Mutating a nanobody against CutA

The target is the divalent-cation tolerance protein CutA from Candidatus Poseidoniales: MSITSIEDFMSSPLFMPEQLLIILTTLPSEWDEYRVGSFAQLLLESGAACIEYSPVQSVYRWEGQVTSSKEWKLEIKSSFSCKKRLLDVLSLHHPYDVPQLVYLSAETSELYATWASQDLPKDAGE

The starting binder is a 118-residue nanobody: QVQLVESGGGLVQAGGSLRLSCVVSGSDAFNRKTGWYRQAPGKQRELVAAITRAGSPNYVDSVKGRFTISKDNAKKTVYLQMNSLKPEDTADYFCNLKESRRSADGVWGQGTQVTVSS

Co-folded model of the target and the binder:
């Protein structure tokens, strides 16, 4: 019986999980939440699915000295199909001379991956 | 003591070309990422193009293929070559040195006017 449902079983959760792109960056603390929100909207228009932001304290070396500053941390979630477009937009619009741009590949659920890719003309372009 | 001076604006007919210059004075400042912005009357200042510290150019969609940003290290000058100009390109054009992460030390020039007549 379950063998007659083999196609259901083979399409079940034994398949590989979907992948999600996460991009990490920071923005100047001088920006108010409205300006940070406008930057997040630019990223959404460029294919990001979700942007989370929070205050953060950064510690780093700058010109040979340890420096501490307040910033906004942004975590940008997207399908991998938008990676180049998002990195180009960040390179163009980011306020820093040399911004943090770190990206990670993450596993996610099929439902979330589907949701993350639905704001794009992915199927329409195929 | 970092200063930016724009030049090269003027009146031009649609389809024409202009080259804007942004001369940067200051020791290490020229190497910083530089953006060209524009502001039409009654509108917000908007980014047009940027060139990274490494020299990689990027453009907003509305000017891709028409505008080219570049640098001349010997003259400490950032250029914006504007081709196939349209009346909607009419604006004051400003260059901007991007701020360092450490402080809000970005620098703006005073701007140069570009007017594109139809």
């Amino acid at each position: 019986m379950s063998i007659t449902s083999i196609e259901d079983f083979m399409s079940s959760p034994l398949f590989m999980p979907e992948q999600l792109l996460i991009i990490l960056t920071t923005l100047p603390s001088e920006w108010d939440e409205y300006r940070v929100g406008s930057f997040a909207q630019l990223l959404l228009e460029s294919g990001a699915a979700c942007i989370e932001y929070s205050p953060v304290q950064s510690v780093y070396r700058w010109e040979g000295q340890v420096t501490s500053s307040k910033e906004w941390k942004l975590e940008i979630k997207s399908s991998f199909s938008c990676k180049k477009r998002l990195l180009d937009v960040l390179s163009l619009h980011h306020p820093y001379d040399v911004p943090q741009l770190v990206y990670l590949s993450a596993e996610t659920s099929e439902l979330y991956a589907t949701w993350a890719s639905q704001d794009l003309p992915k199927d329409a372009g195929e | 003591q970092v200063q930016l001076v724009e030049s090269g604006g003027g009146l031009v007919q649609a389809g024409g070309s202009l080259r804007l210059s942004c001369v940067v004075s200051g020791s290490d400042a020229f190497n910083r990422k530089t953006g060209w912005y524009r502001q039409a009357p009654g509108k917000q200042r908007e980014l047009v193009a940027a060139i990274t510290r490494a020299g990689s150019p990027n453009y907003v969609d509305s000017v891709k293929g028409r505008f080219t940003i570049s640098k001349d290290n010997a003259k400490k000058t950032v250029y914006l070559q504007m081709n196939s100009l349209k009346p909607e390109d009419t604006a004051d054009y400003f260059c901007n040195l991007k701020e360092s992460r450490r402080s809000a030390d970005g620098v703006w020039g005073q701007g140069t006017q570009v007017t594109v007549s139809s």

Numbering runs sequentially along each chain rather than by an antibody scheme. The site on CutA includes a helix carrying R85, D88 and S91 to H93, the following loop from H94 to V98, strand residues such as Y60, W62 and E71, and a patch around P28 and E30. Nothing here is measured in a lab: both structures and effects are computed. Mutations are all in the nanobody, and each variant is compared with the reference, the best design so far.

The first variant is K33Y/N58W/R102N. In CDR1, K33 hydrogen-bonds to the target backbone at S91 and H94 and lies against D97. N58 in CDR2 contacts target S91 and L92, and R102 in CDR3 rests on target W62. The result is a large predicted loss. No reliable pose emerges, and the damage cannot be assigned among the three mutations.

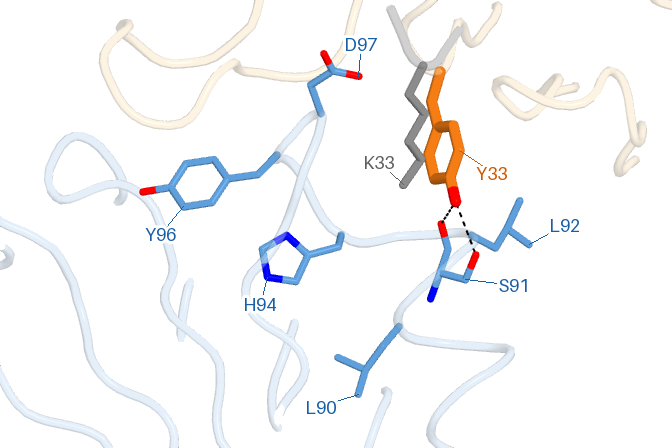
K33Y beside target S91, H94 and D97, with the old side chain gray, the new one orange and target residues blue. The close-ups each come from a single predicted structure, whose polar contacts are dashed; the text follows the consensus of the predictions, so the two can differ.

A50G removes a CDR2 methyl group that only grazes target L92. The calculation disfavors it. Glycine remains marginal to L92, while in CDR3 R101 loses its packing on target E71 and A104 reaches target P28. Glycine may loosen the strand, but the local contacts don't explain the loss.

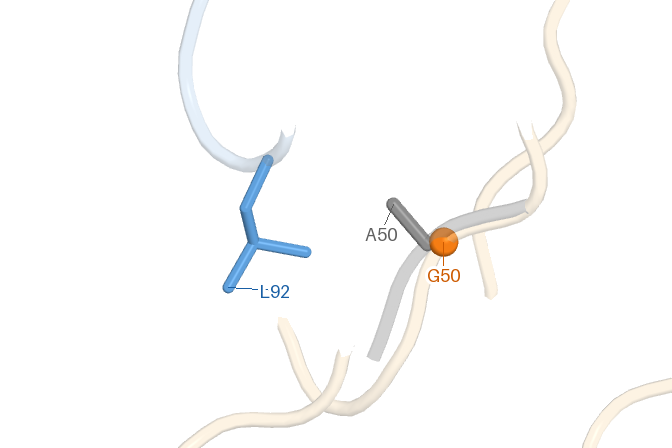
A50G near target L92.

R32K/K33T changes neighboring CDR1 residues that both lie against target D97, with K33 also bonding to the backbone. Predicted affinity is far lower, and the complex has no dependable pose. Threonine is probably too short to replace the lysine's hydrogen bonds, though R32K may contribute.

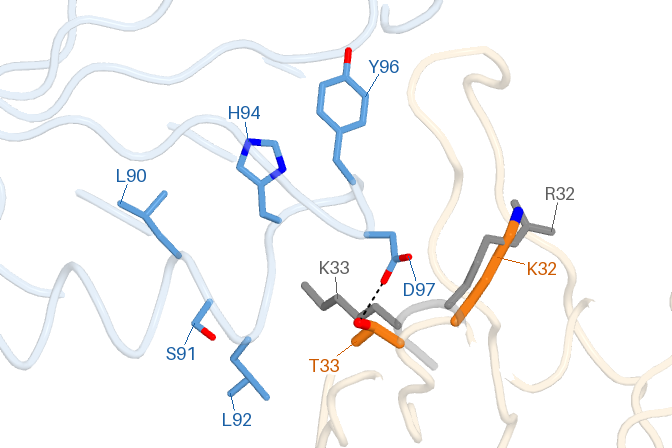
R32K/K33T with the target segment from L90 to D97.

E99T/R101E alters CDR3. E99 sits near the like-charged target E30, lies on Y96 and pairs backbones with D97. R101 forms a salt bridge to target E71, hydrogen-bonds to S58 and packs on Y60 and Y96. This is a predicted gain, and the variant becomes the reference. T99 has no lasting contact, while E101 lies on target W62 and V98 and pairs with the backbone of D97 and V98. Binder R32 gains a salt bridge to D97, and R102 reaches target Y60. Relief of the repulsion from E30 and a reseated loop could both help, but neither mutation is isolated.

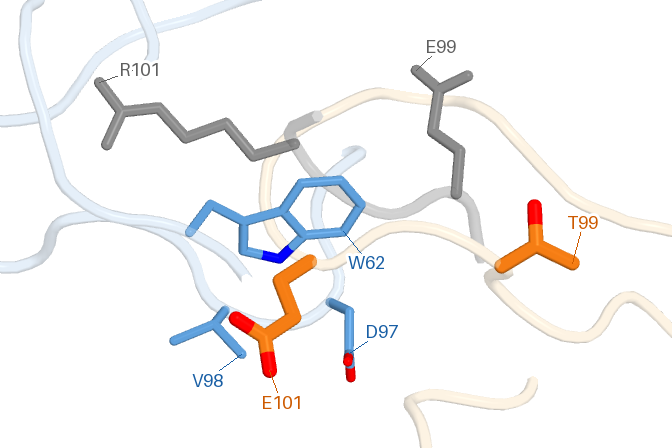
E99T/R101E near target W62, D97 and V98, with the old binder laid onto the new pose.

Next comes N58S/A104S. N58 now just packs on target L92, and A104 skims P28, P95 and Y96. The pair is predicted to destabilize the complex. S58 keeps the L92 contact and S104 hydrogen-bonds to target E30, but binder E101 and D105 end up close to target D97 and E30, respectively. That crowding of acids may outweigh the new bond.

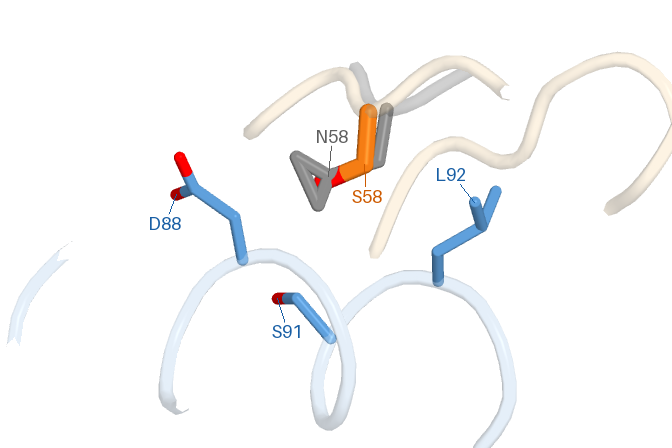
N58S facing target D88, S91 and L92.

N58Y puts an aromatic ring in place of the same asparagine against target L92. Predicted affinity is higher, so this becomes the reference. Y58 spreads across D88, S91 and L92, and the gain plausibly comes from covering more of the helix face.

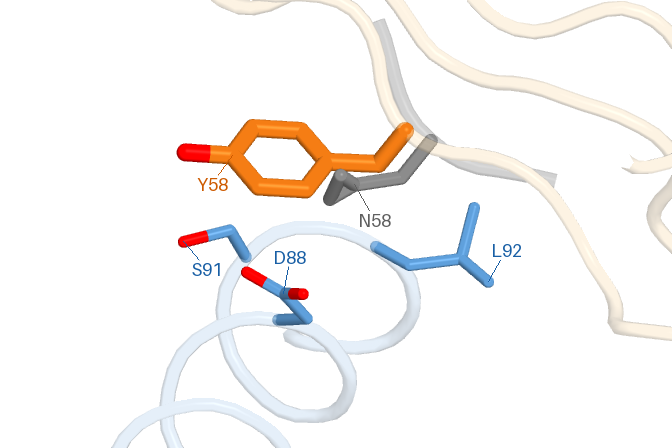
N58Y facing target D88, S91 and L92.

Y58V/E101D/S103A replaces that tyrosine, shortens the glutamate lying on target W62 and V98, and trims a serine at the edge of P95 and Y96. The calculation strongly disfavors it. V58 no longer reaches D88, D101 loses the backbone bond to V98, and A103 stays peripheral. Losing the ring is a natural suspect, since it helped on its own.

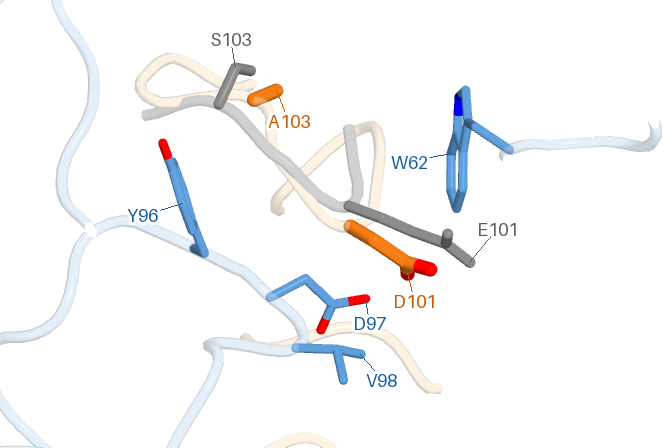
E101D/S103A near target W62, Y96, D97 and V98.

E101D alone shortens the residue that packs on target W62 and V98 and pairs with the backbone at D97 and V98. The prediction is essentially unchanged, and the reference stays. D101 keeps only W62, while R102 picks up target E71 and A104 picks up P28 and E30, perhaps in compensation. This points to Y58V or S103A, or the combination, for the previous loss.

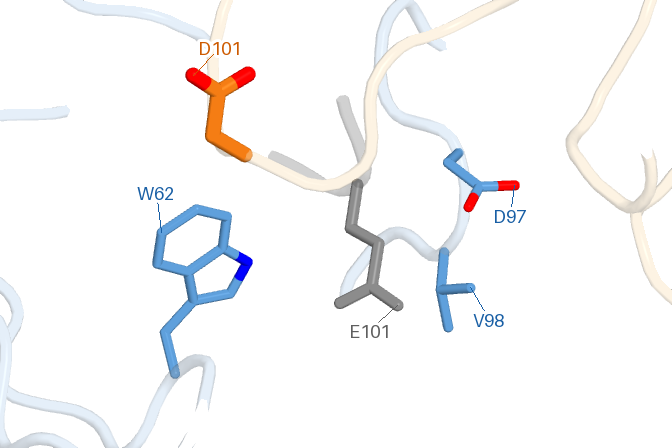
E101D near target W62, D97 and V98.

In R53N/A104H, the CDR2 arginine being replaced forms a salt bridge to target D97 and lies on V98, while the alanine brushes P28, P95 and Y96. A large predicted loss follows, with no trustworthy pose. Either the missing charge or the histidine's bulk could be responsible.

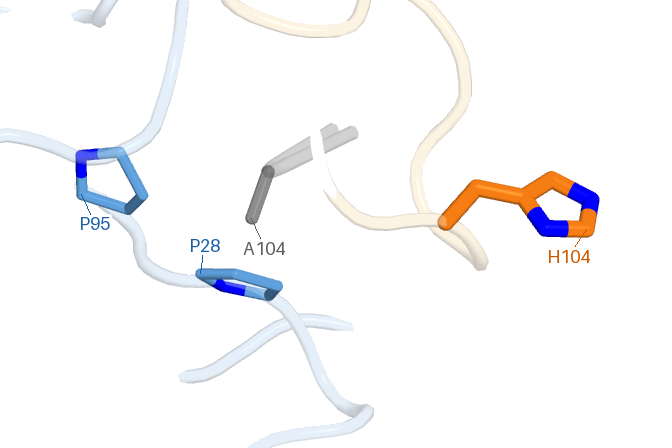
A104H near target P28 and P95, with the variant laid onto the earlier design's pose.

Y59D puts an acid at a CDR2 position that hardly meets target L92. Predicted affinity holds about level, and the mutation is not kept. D59 is just as marginal as the tyrosine.

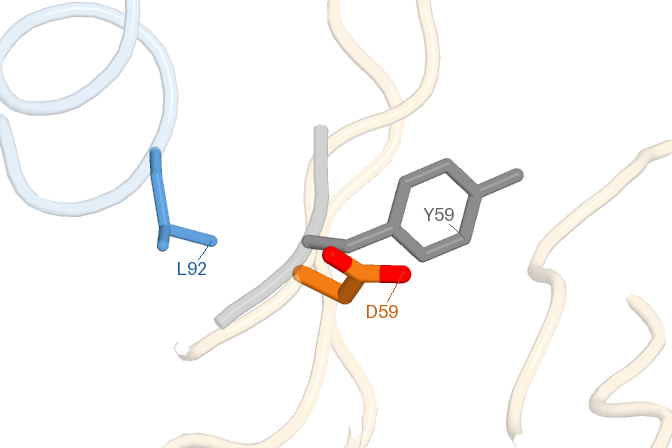
Y59D near target L92.

Y59K tries the opposite charge in place of that same tyrosine beside target L92. The calculation is again indifferent, and the reference stands. K59 also only grazes L92, so this side chain appears to contribute little.

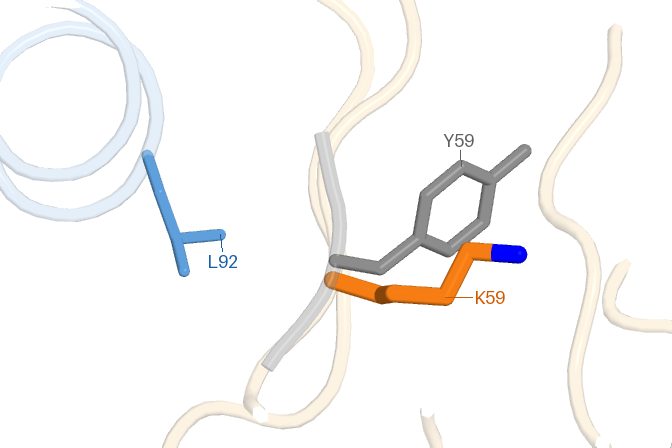
Y59K near target L92.

S100G/E101D/G106E returns to CDR3. S100 lightly touches target W62 and D97, E101 packs on W62 and V98 close to the acidic D97, and G106 has no lasting contact. The set is predicted to stabilize the complex and becomes the reference. D101 lies on target Y60 and W62, clear of D97, and neither G100 nor E106 holds the target. Binder K98 trades a backbone bond at P95 for packing on Y96, while R102 engages E71 and the Y96 backbone. Since E101D alone was neutral, the gain seems to need at least one of the other mutations, perhaps because glycine lets the loop settle differently.

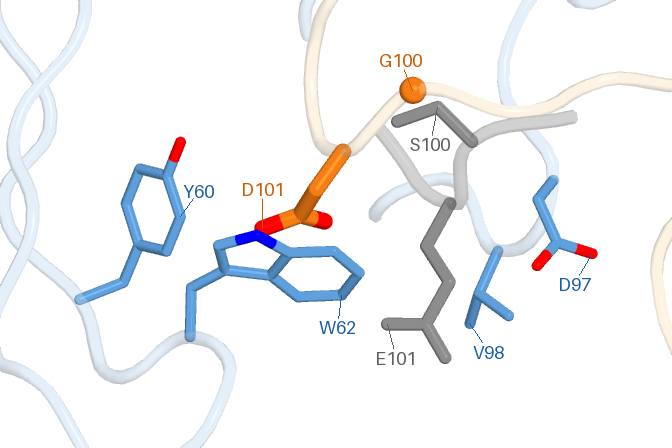
S100G/E101D near target Y60, W62, D97 and V98.

R32T/R53N/Y59E removes the arginines that form salt bridges to target D97, along with the tyrosine at the margin of L92. Predicted affinity falls sharply. T32 scarcely reaches D97, and N53 makes only a backbone hydrogen bond to it. Binder Y58 also leaves D88, and framework D61 loses its salt bridge to target R85. Position 59 tolerated either charge, so the arginines are the likelier cause, though their shares are unknown.

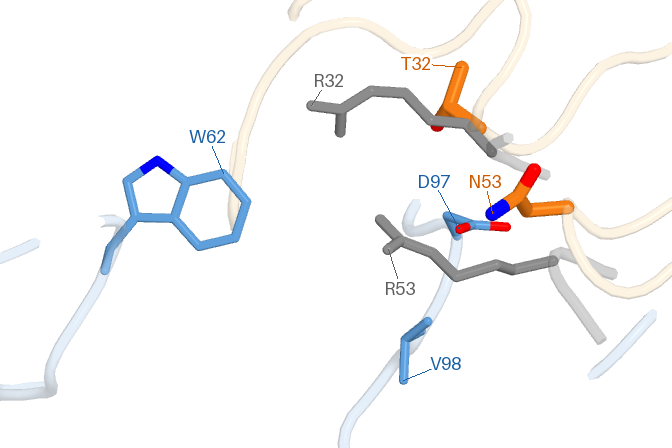
R32T/R53N near target W62, D97 and V98.

K33Y on its own replaces the lysine that now bonds to the target backbone at S91, L92 and H94 and lies against D97. It is heavily disfavored by the calculation, and no convincing pose remains. The lysine's amine probably caps the carbonyls at the end of the helix, which tyrosine cannot do in the same way. This mutation could by itself account for the first variant's result.

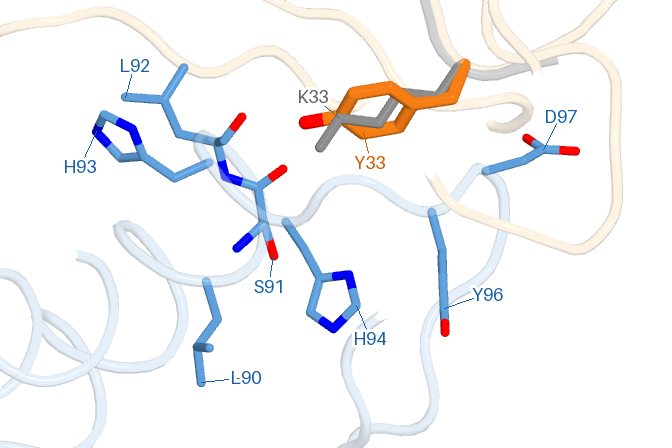
K33Y beside target L90 to H94, Y96 and D97, with the variant laid onto the earlier design's pose.

S103F enlarges a serine that skirts target P28, E30 and Y96. The outcome is a predicted loss. F103 merely brushes Y96, while binder A104 loses E30 and K98 loses Y96. The ring seems to displace the loop without finding a seat of its own.

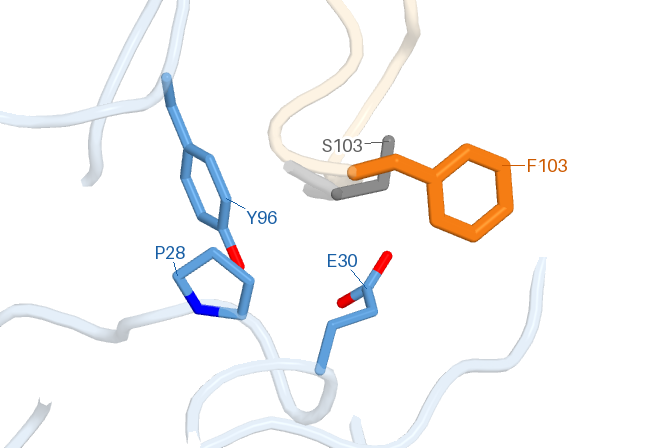
S103F near target P28, E30 and Y96.

The best design is therefore the reference set by S100G/E101D/G106E. Relative to the start it carries N58Y/E99T/S100G/R101D/G106E, with a confidently modelled interface and much higher predicted affinity: QVQLVESGGGLVQAGGSLRLSCVVSGSDAFNRKTGWYRQAPGKQRELVAAITRAGSPYYVDSVKGRFTISKDNAKKTVYLQMNSLKPEDTADYFCNLKTGDRSADEVWGQGTQVTVSS

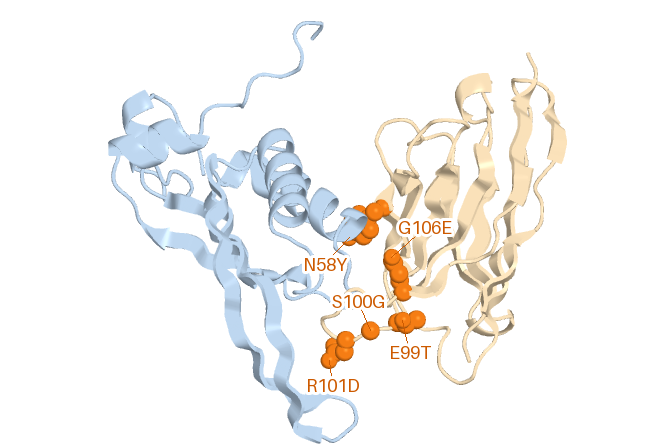
The final complex, with the target pale blue, the binder pale orange and side chains that differ from the start as orange spheres.

The predictions favor a binder that meets target D97 and the neighboring helix end with positive charge: lysine at 33 for the backbone carbonyls and, on less direct evidence, arginines at 32 and 53 for the carboxylate. On the helix face they favor tyrosine at 58, with L47 and A50 also against L92. In CDR3, the favored arrangement has K98 along target P95 to D97, threonine at 99, glycine at 100, an acid at 101 against Y60 and W62, and R102 paired with E71. Position 59 tolerates either charge. The calculations argue against removing the basic residues around D97, glycine at 50, and bulk at 103 or possibly 104. Extra acids near E30 or D97 also look unhelpful, although the best design still has D105 close to E30.